# Side-chain replacements in a nanobody against a head decoration protein

The target is a head decoration protein from Alphaproteobacteria.

Target sequence: MTALTADRNTPRMIGDDRSGPMAAGVTIFAGAIVMRAVTGHLTKGQTALGLIGVGRAEEQKVNAGAAGAVDVKYRPGIYRFANSAVADLISAADIGGPAYAVDDQTVAKTSATNTRSIAGFVDGVDELGVWVRFDEALAKAYLT

Starting nanobody, numbered sequentially along the chain: EVQLVESGGGLVQAGGSLRLSCVASGITSGLYYMAWYRQPPGNERDWVATIINDDIGYADSVKGRFTVSRDNAKNTLYLQMNSLEPEDTATYYCWDFERDIWGQGTLVTVSS

Predicted structure:
């Protein structure tokens, strides 16, 4: 292993869009919460364990074959999704904490007794919903 | 409202056969974008077969043993399973991926 003795033309990634293999038997609609399973495959926002939010779907995609048969495009960032109600209502006091996926467009304050996975973190709340910051590395660190 | 109901599952010895049915209700345009998936106990859902119009694809693990067929007069999709192995033990689901509707599943248990 040798340190550099000359300049290196190190490649960089351009753009915000990301792409990854889809889980088997999944429809992801454009604009949906996209989550990564422990297998590395992408699926839609849903009430399930073992998922971490990765971004907003940038296209509609159906995988009607084996896991990984098609890819879906998604984009990390901050996006607004529907809030939950009552005990799961996300408020300004929850900013900086986790937002849990309920379905592919709805987030909640709690894991509902360990039945939900983190979509992202609450960046803001308004009358139209919850601004969710997608940060997969932060979600993984949070869960350790 | 559109519903899918699987049936035909049960206990069978290795080497045996079963035919699963997926009966659709509330559908007026036929069963042209359909798939079979299975979920083994304690495992993730696996792809079995997909039919798009008249084209049928199978997972490698079931090619030559499983056959998909469709009877539009009965709004039914079939999965004929031959030469069953213990590894085929799973809950089998049909999926209408045009309408994004799943059936409730039917359990198939293959004993050695």
């Amino acid at each position: 292993m040798t340190a550099l003795t000359a300049d290196r033309n190190t490649p960089r990634m351009i753009g915000d869009d990301r792409s990854g293999p889809m889980a088997a038997g999944v429809t992801i609609f454009a604009g949906a919460i996209v989550m990564r399973a422990v297998t590395g495959h992408l699926t839609k926002g849903q009430t399930a364990l073992g998922l971490i939010g990765v971004g907003r779907a940038e296209e509609q995609k159906v995988n009607a074959g084996a896991a990984g048969a098609v890819d879906v495009k998604y984009r990390p960032g901050i996006y607004r999704f529907a809030n939950s109600a009552v005990a799961d209502l996300i408020s300004a006091a929850d900013i900086g904490g986790p937002a849990y996926a309920v379905d592919d467009q709805t987030v909640a304050k709690t894991s509902a007794t360990n039945t939900r996975s983190i979509a992202g973190f609450v960046d803001g709340v308004d009358e139209l919903g919850v601004w969710v910051r997608f940060d997969e590395a932060l979600a993984k660190a949070y869960l350790t | 409202e559109v519903q899918l109901v699987e049936s035909g599952g049960g206990l069978v010895q290795a080497g045996g056969s079963l035919r699963l049915s997926c009966v659709a209700s509330g559908i007026t345009s036929g069963l042209y974008y359909m798939a079979w998936y299975r979920q083994p106990p304690g495992n993730e859902r696996d792809w079995v077969a997909t039919i798009i119009n008249d084209d049928i694809g199978y997972a490698d693990s079931v090619k030559g043993r499983f056959t998909v067929s469709r009877d539009n007069a009965k709004n039914t999709l079939y999965l004929q399973m031959n030469s069953l192995e213990p590894e085929d033990t799973a809950t089998y689901y049909c999926w209408d991926f045009e309408r994004d509707i799943w059936g409730q599943g039917t359990l198939v248990t293959v004993s050695s």

Every structure and every effect on binding here comes from a model's assessment of the interface, not from measurement.

## 1. Positions 32 and 97

What happens when the binder takes Y to D at position 32, in CDR1, and F to P at position 97, in CDR3?

Prediction: The candidate is more likely to bind, by the model, and becomes the incumbent. F97 rests against target V62 and A64, whereas P97 makes a backbone hydrogen bond to target T27. Binder Y33 now reaches target A64, and binder D100 meets target F29. Proline restricts the backbone and may set a favorable loop shape. Position 32 has no lasting contact before or after, but the replacements are not tested separately.

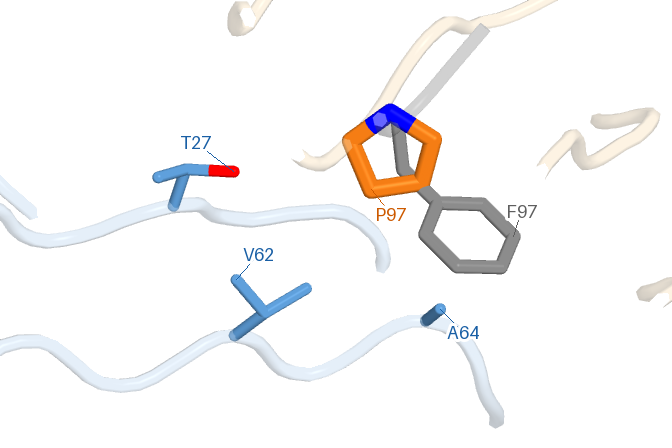
F to P at position 97, with the old side chain gray, the new one orange, and target T27, V62 and A64 blue. In every panel, a dashed line is a polar contact in that particular model; the description keeps to bonds found in a majority of the models.

## 2. Positions 95 and 100

How does the incumbent respond to W to N at position 95 and D to N at position 100, both in CDR3?

Prediction: The pair is predicted to diminish binding sharply and is discarded. In the incumbent, W95 spans target G25 to T27 and V62 to A64, while D100 lies against target T27 and F29 and forms a salt bridge with target K44. The model cannot place the candidate reliably. Losing the broad ring, the negative charge or both could be responsible.

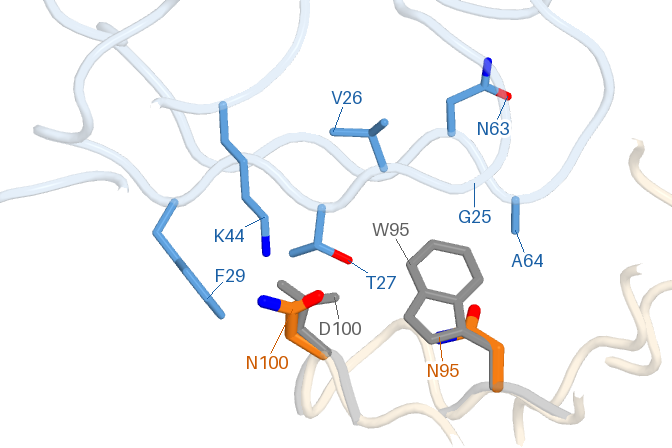
W to N at position 95 and D to N at position 100, overlaid on the incumbent's pose with target G25 to T27, F29, K44, N63 and A64.

## 3. Positions 98 and 100

What follows from E to D at position 98 and D to N at position 100 in CDR3?

Prediction: This candidate comes out far behind in the prediction, and the incumbent stays. Binder E98 only grazes target F29, whereas binder D100 pairs with target K44. Asparagine resembles aspartate in size but cannot form a salt bridge, which makes it the likelier cause. With two replacements and no dependable pose, that remains an inference.

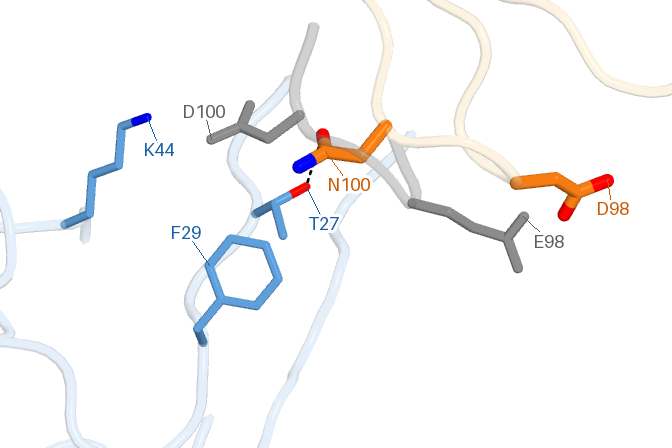
E to D at position 98 and D to N at position 100, with target T27, F29 and K44.

## 4. Position 98

What does a charge reversal in CDR3, E to R at position 98, do on its own?

Prediction: It is predicted to boost binding, and R98 is carried forward. Both side chains merely brush target F29, so the contacts do not explain the gain.

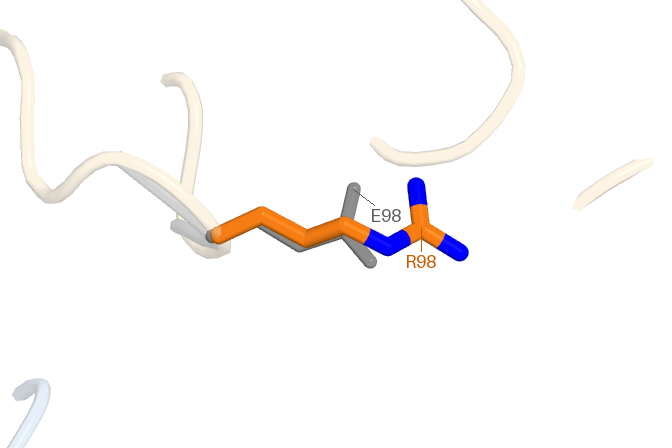
E to R at position 98, with no target residue near enough to draw.

## 5. Positions 33, 97 and 98

How do Y to W at position 33, P to M at position 97 and R to E at position 98 fare together?

Prediction: By the model, this candidate is far less likely to bind, so it is dropped. The incumbent's Y33, in CDR1, touches target A64, and its P97 hydrogen-bonds to target T27. No reliable arrangement emerges for the candidate. Restoring E98 undoes a favorable replacement, and the bulkier tryptophan or more flexible methionine may add to the cost.

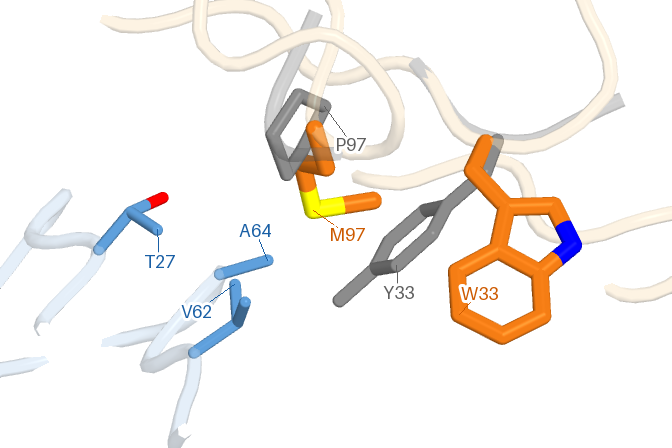
Y to W at position 33 and P to M at position 97, overlaid on the incumbent's pose with target T27, V62 and A64.

## 6. Positions 97, 98 and 100

What if CDR3 takes P to L at position 97, R to Q at position 98 and D to S at position 100?

Prediction: The combination is predicted to destabilize the complex severely and is not kept. It removes the proline bonded to target T27, the arginine beside target F29 and the aspartate paired with target K44. A looser loop and a missing salt bridge are plausible causes, but the candidate's placement is too uncertain to tell.

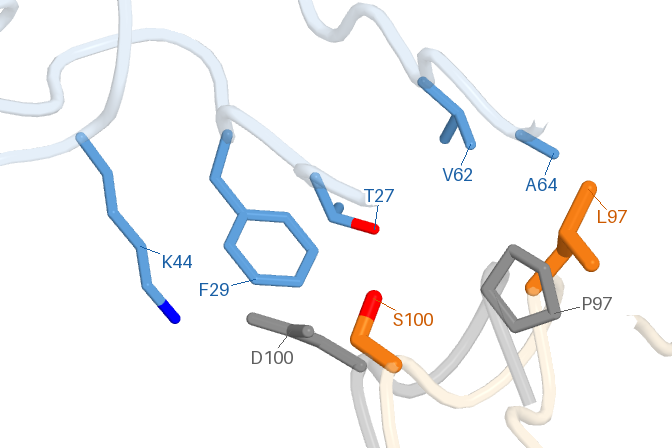
P to L at position 97 and D to S at position 100, superimposed on the incumbent's pose with target T27, F29, K44, V62 and A64.

## 7. Positions 33, 57 and 99

What is the effect of Y to F at position 33, G to K at position 57 and R to K at position 99, one in each CDR?

Prediction: The candidate comes out ahead in the prediction and becomes the incumbent. Binder Y33 touches only target A64, while F33 also reaches target V62. A ring without the hydroxyl may better suit these nonpolar side chains. Positions 57 and 99 make no persistent contact in either design, so F33 is the likeliest contributor, though it is not isolated.

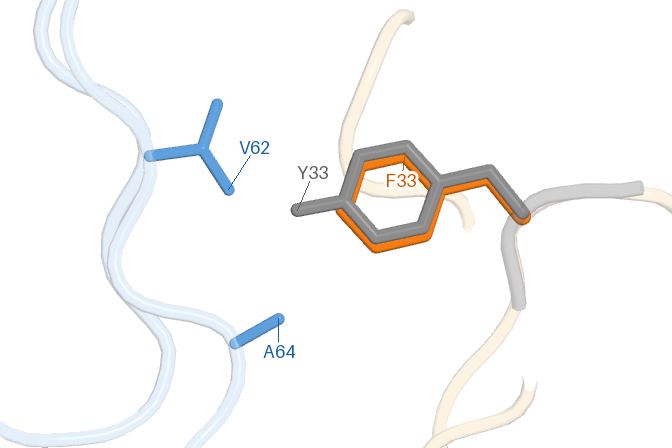
Y to F at position 33, beside target V62 and A64.

## 8. Position 95

How does the single replacement W to T at position 95 compare with the incumbent?

Prediction: It is predicted to diminish binding greatly, so W95 stays. The tryptophan covers target G25, V26, T27, N63 and A64, while threonine holds no lasting contact. Binder Y37 gains a hydrogen bond to the backbone of target N63 and binder P97 meets target A64, but binder F33 loses target V62. A small side chain apparently cannot bridge the two target strands.

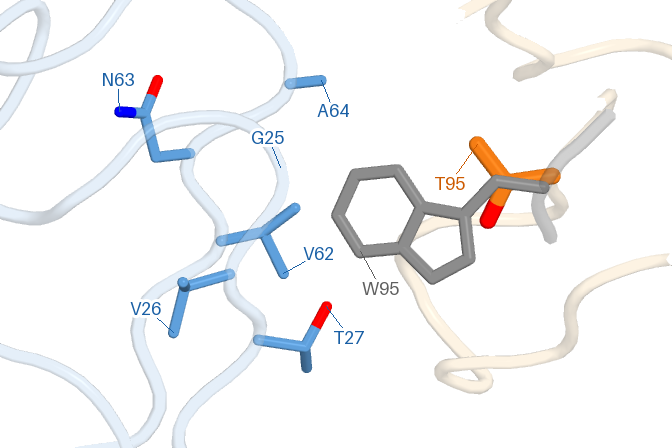
W to T at position 95, with target G25 to T27 and V62 to A64.

## 9. Positions 33, 95 and 100

What comes of F to L at position 33, W to Y at position 95 and D to N at position 100?

Prediction: Binding is much less likely, by the model, and the incumbent stands. The replacements remove the ring beside target V62 and A64, shrink the ring across the target strands and neutralize the partner of target K44. Each looks conservative, yet together they leave no trustworthy pose, and their separate costs are unknown.

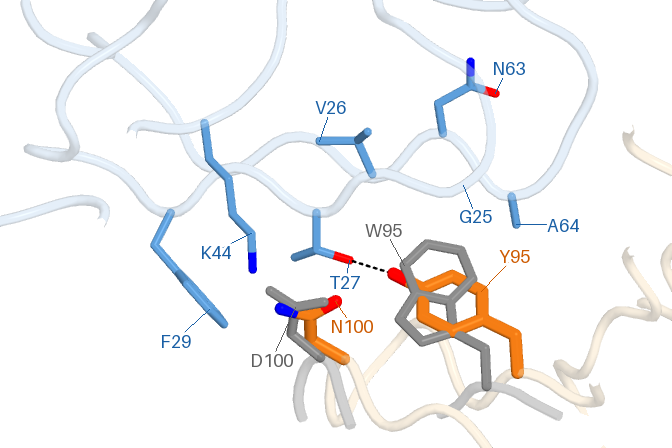
W to Y at position 95 and D to N at position 100, with target G25 to T27, F29, K44, N63 and A64.

## 10. Position 95

What does W to H at position 95 do?

Prediction: Histidine falls far behind in the prediction and is rejected. Of the target surface that tryptophan covers, it reaches only G25. Binder P97 picks up target A64, while binder D100 loses target F29. Aromatic character alone seems insufficient: the site appears to need the breadth of tryptophan's fused rings.

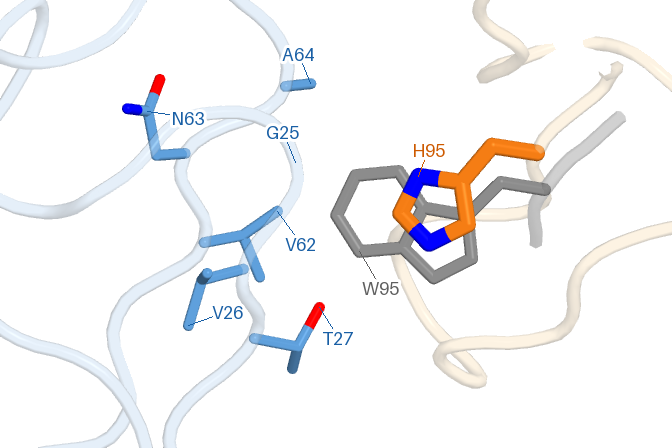
W to H at position 95, with target G25 to T27 and V62 to A64.

## 11. Position 50

How does T to A at position 50, in CDR2, affect the complex?

Prediction: The replacement is predicted to destabilize it strongly, and T50 is retained. Threonine hydrogen-bonds to the backbone of target A64, whereas alanine has no hydroxyl and only skims that residue. This lost bond probably accounts for the large cost of a small change.

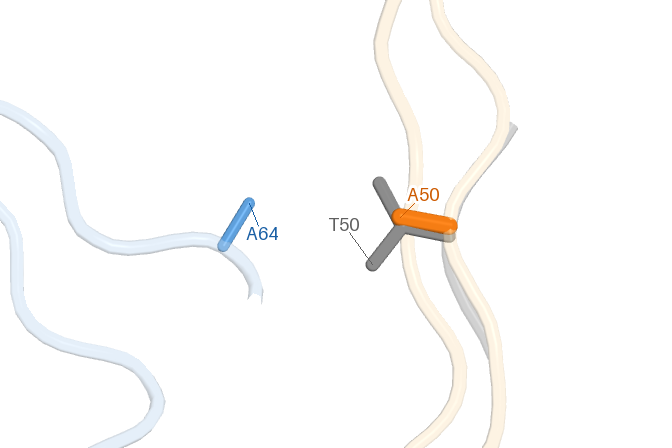
T to A at position 50, beside target A64.

## 12. Position 97

Where does P to I at position 97 leave the design?

Prediction: It comes out behind in the prediction, so proline stays. I97 leans on target A64 and lacks the backbone hydrogen bond to target T27. Binder F33 loses target V62 and A64, and binder D100 loses target F29. Isoleucine may shift the loop and compete with F33 for the same surface.

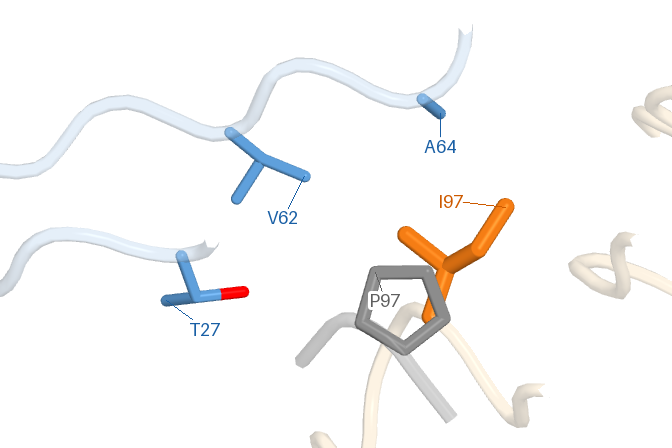
P to I at position 97, with target T27, V62 and A64.

## 13. Position 97

What happens with P to H at position 97?

Prediction: The model finds this candidate far less likely to bind, and it is set aside. H97 settles against target V62 and A64, much as the original F97 does, and the bond to target T27 disappears. Binder T50 gains packing against target A64, but binder F33 loses both its partners. This suggests that the nonpolar patch is better served from position 33.

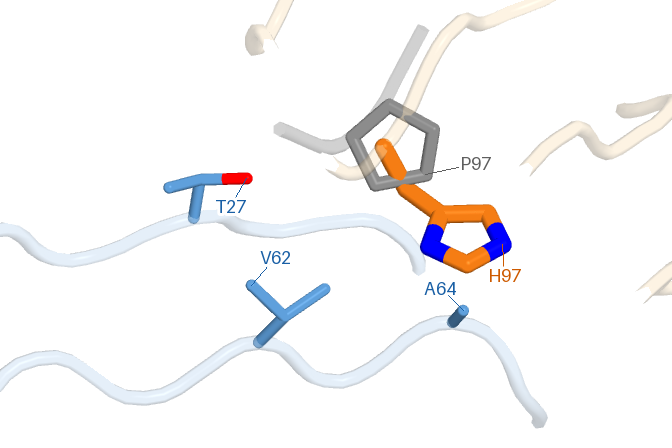
P to H at position 97, with target T27, V62 and A64.

## 14. Positions 33, 97 and 98

What results from F to Y at position 33, P to V at position 97 and R to M at position 98?

Prediction: Together they are predicted to diminish binding substantially, and none is kept. Binder Y33 retains target A64 but not V62, and binder V97 trades the bond to target T27 for contact with A64. Neither M98 nor D100 of the binder stays against target F29. Several earlier gains seem to be undone at once, so no single replacement can be blamed.

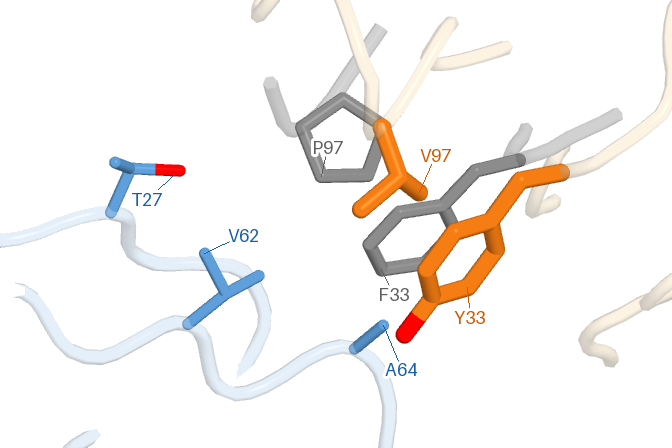
F to Y at position 33 and P to V at position 97, with target T27, V62 and A64.

## 15. Positions 33 and 50

How does the binder fare with F to I at position 33 and T to Q at position 50?

Prediction: The candidate lands far behind in the prediction, leaving the incumbent in place. Binder F33 and T50 both engage target A64, by packing and hydrogen bonding respectively. Isoleucine may lack the ring's reach, and glutamine may be too long for the same bond, but there is no reliable pose to check either idea.

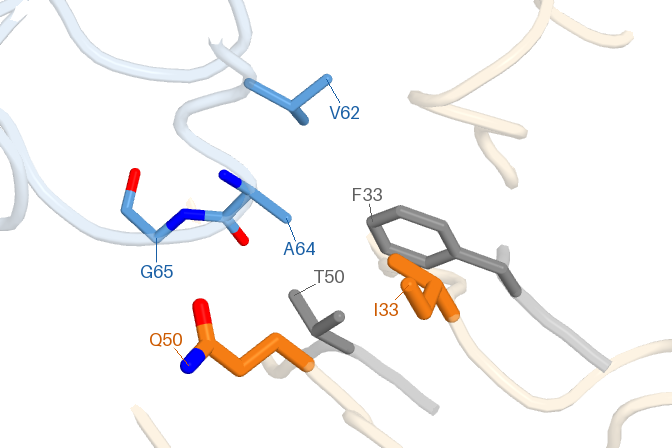
F to I at position 33 and T to Q at position 50, with target V62, A64 and G65.

## What the target wants from a binder

The best design overall is candidate 7: EVQLVESGGGLVQAGGSLRLSCVASGITSGLDFMAWYRQPPGNERDWVATIINDDIKYADSVKGRFTVSRDNAKNTLYLQMNSLEPEDTATYYCWDPRKDIWGQGTLVTVSS

It is far more likely to bind than the start, by the model, and its interface is predicted with confidence. It carries D32, F33, K57, P97, R98 and K99.

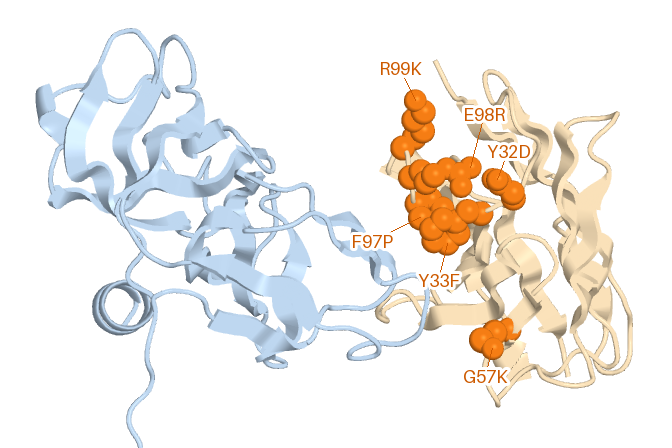
The final complex, with the target pale blue, the binder pale orange and side chains that differ from the start as orange spheres.

The predictions favor a broad tryptophan at binder position 95, spanning the target strands around G25 and N63, and a small hydrogen-bonding threonine at position 50, facing the backbone of target A64. They favor proline at 97, which bonds through its backbone to target T27 and appears to leave target V62 and A64 free for a nonpolar ring, binder F33.

Aspartate at binder position 100 complements target K44, although it is only ever replaced alongside other residues. Arginine is preferred to glutamate at 98, for reasons the contacts do not reveal. The binder's framework residues Y37, W47 and W102, never varied, complete the interface at target A24, G25 and A64 to A66.

The predictions argue against smaller side chains at 95, removing the hydroxyl at 50, exchanging P97 for residues that turn toward target A64 and, less certainly, neutralizing position 100.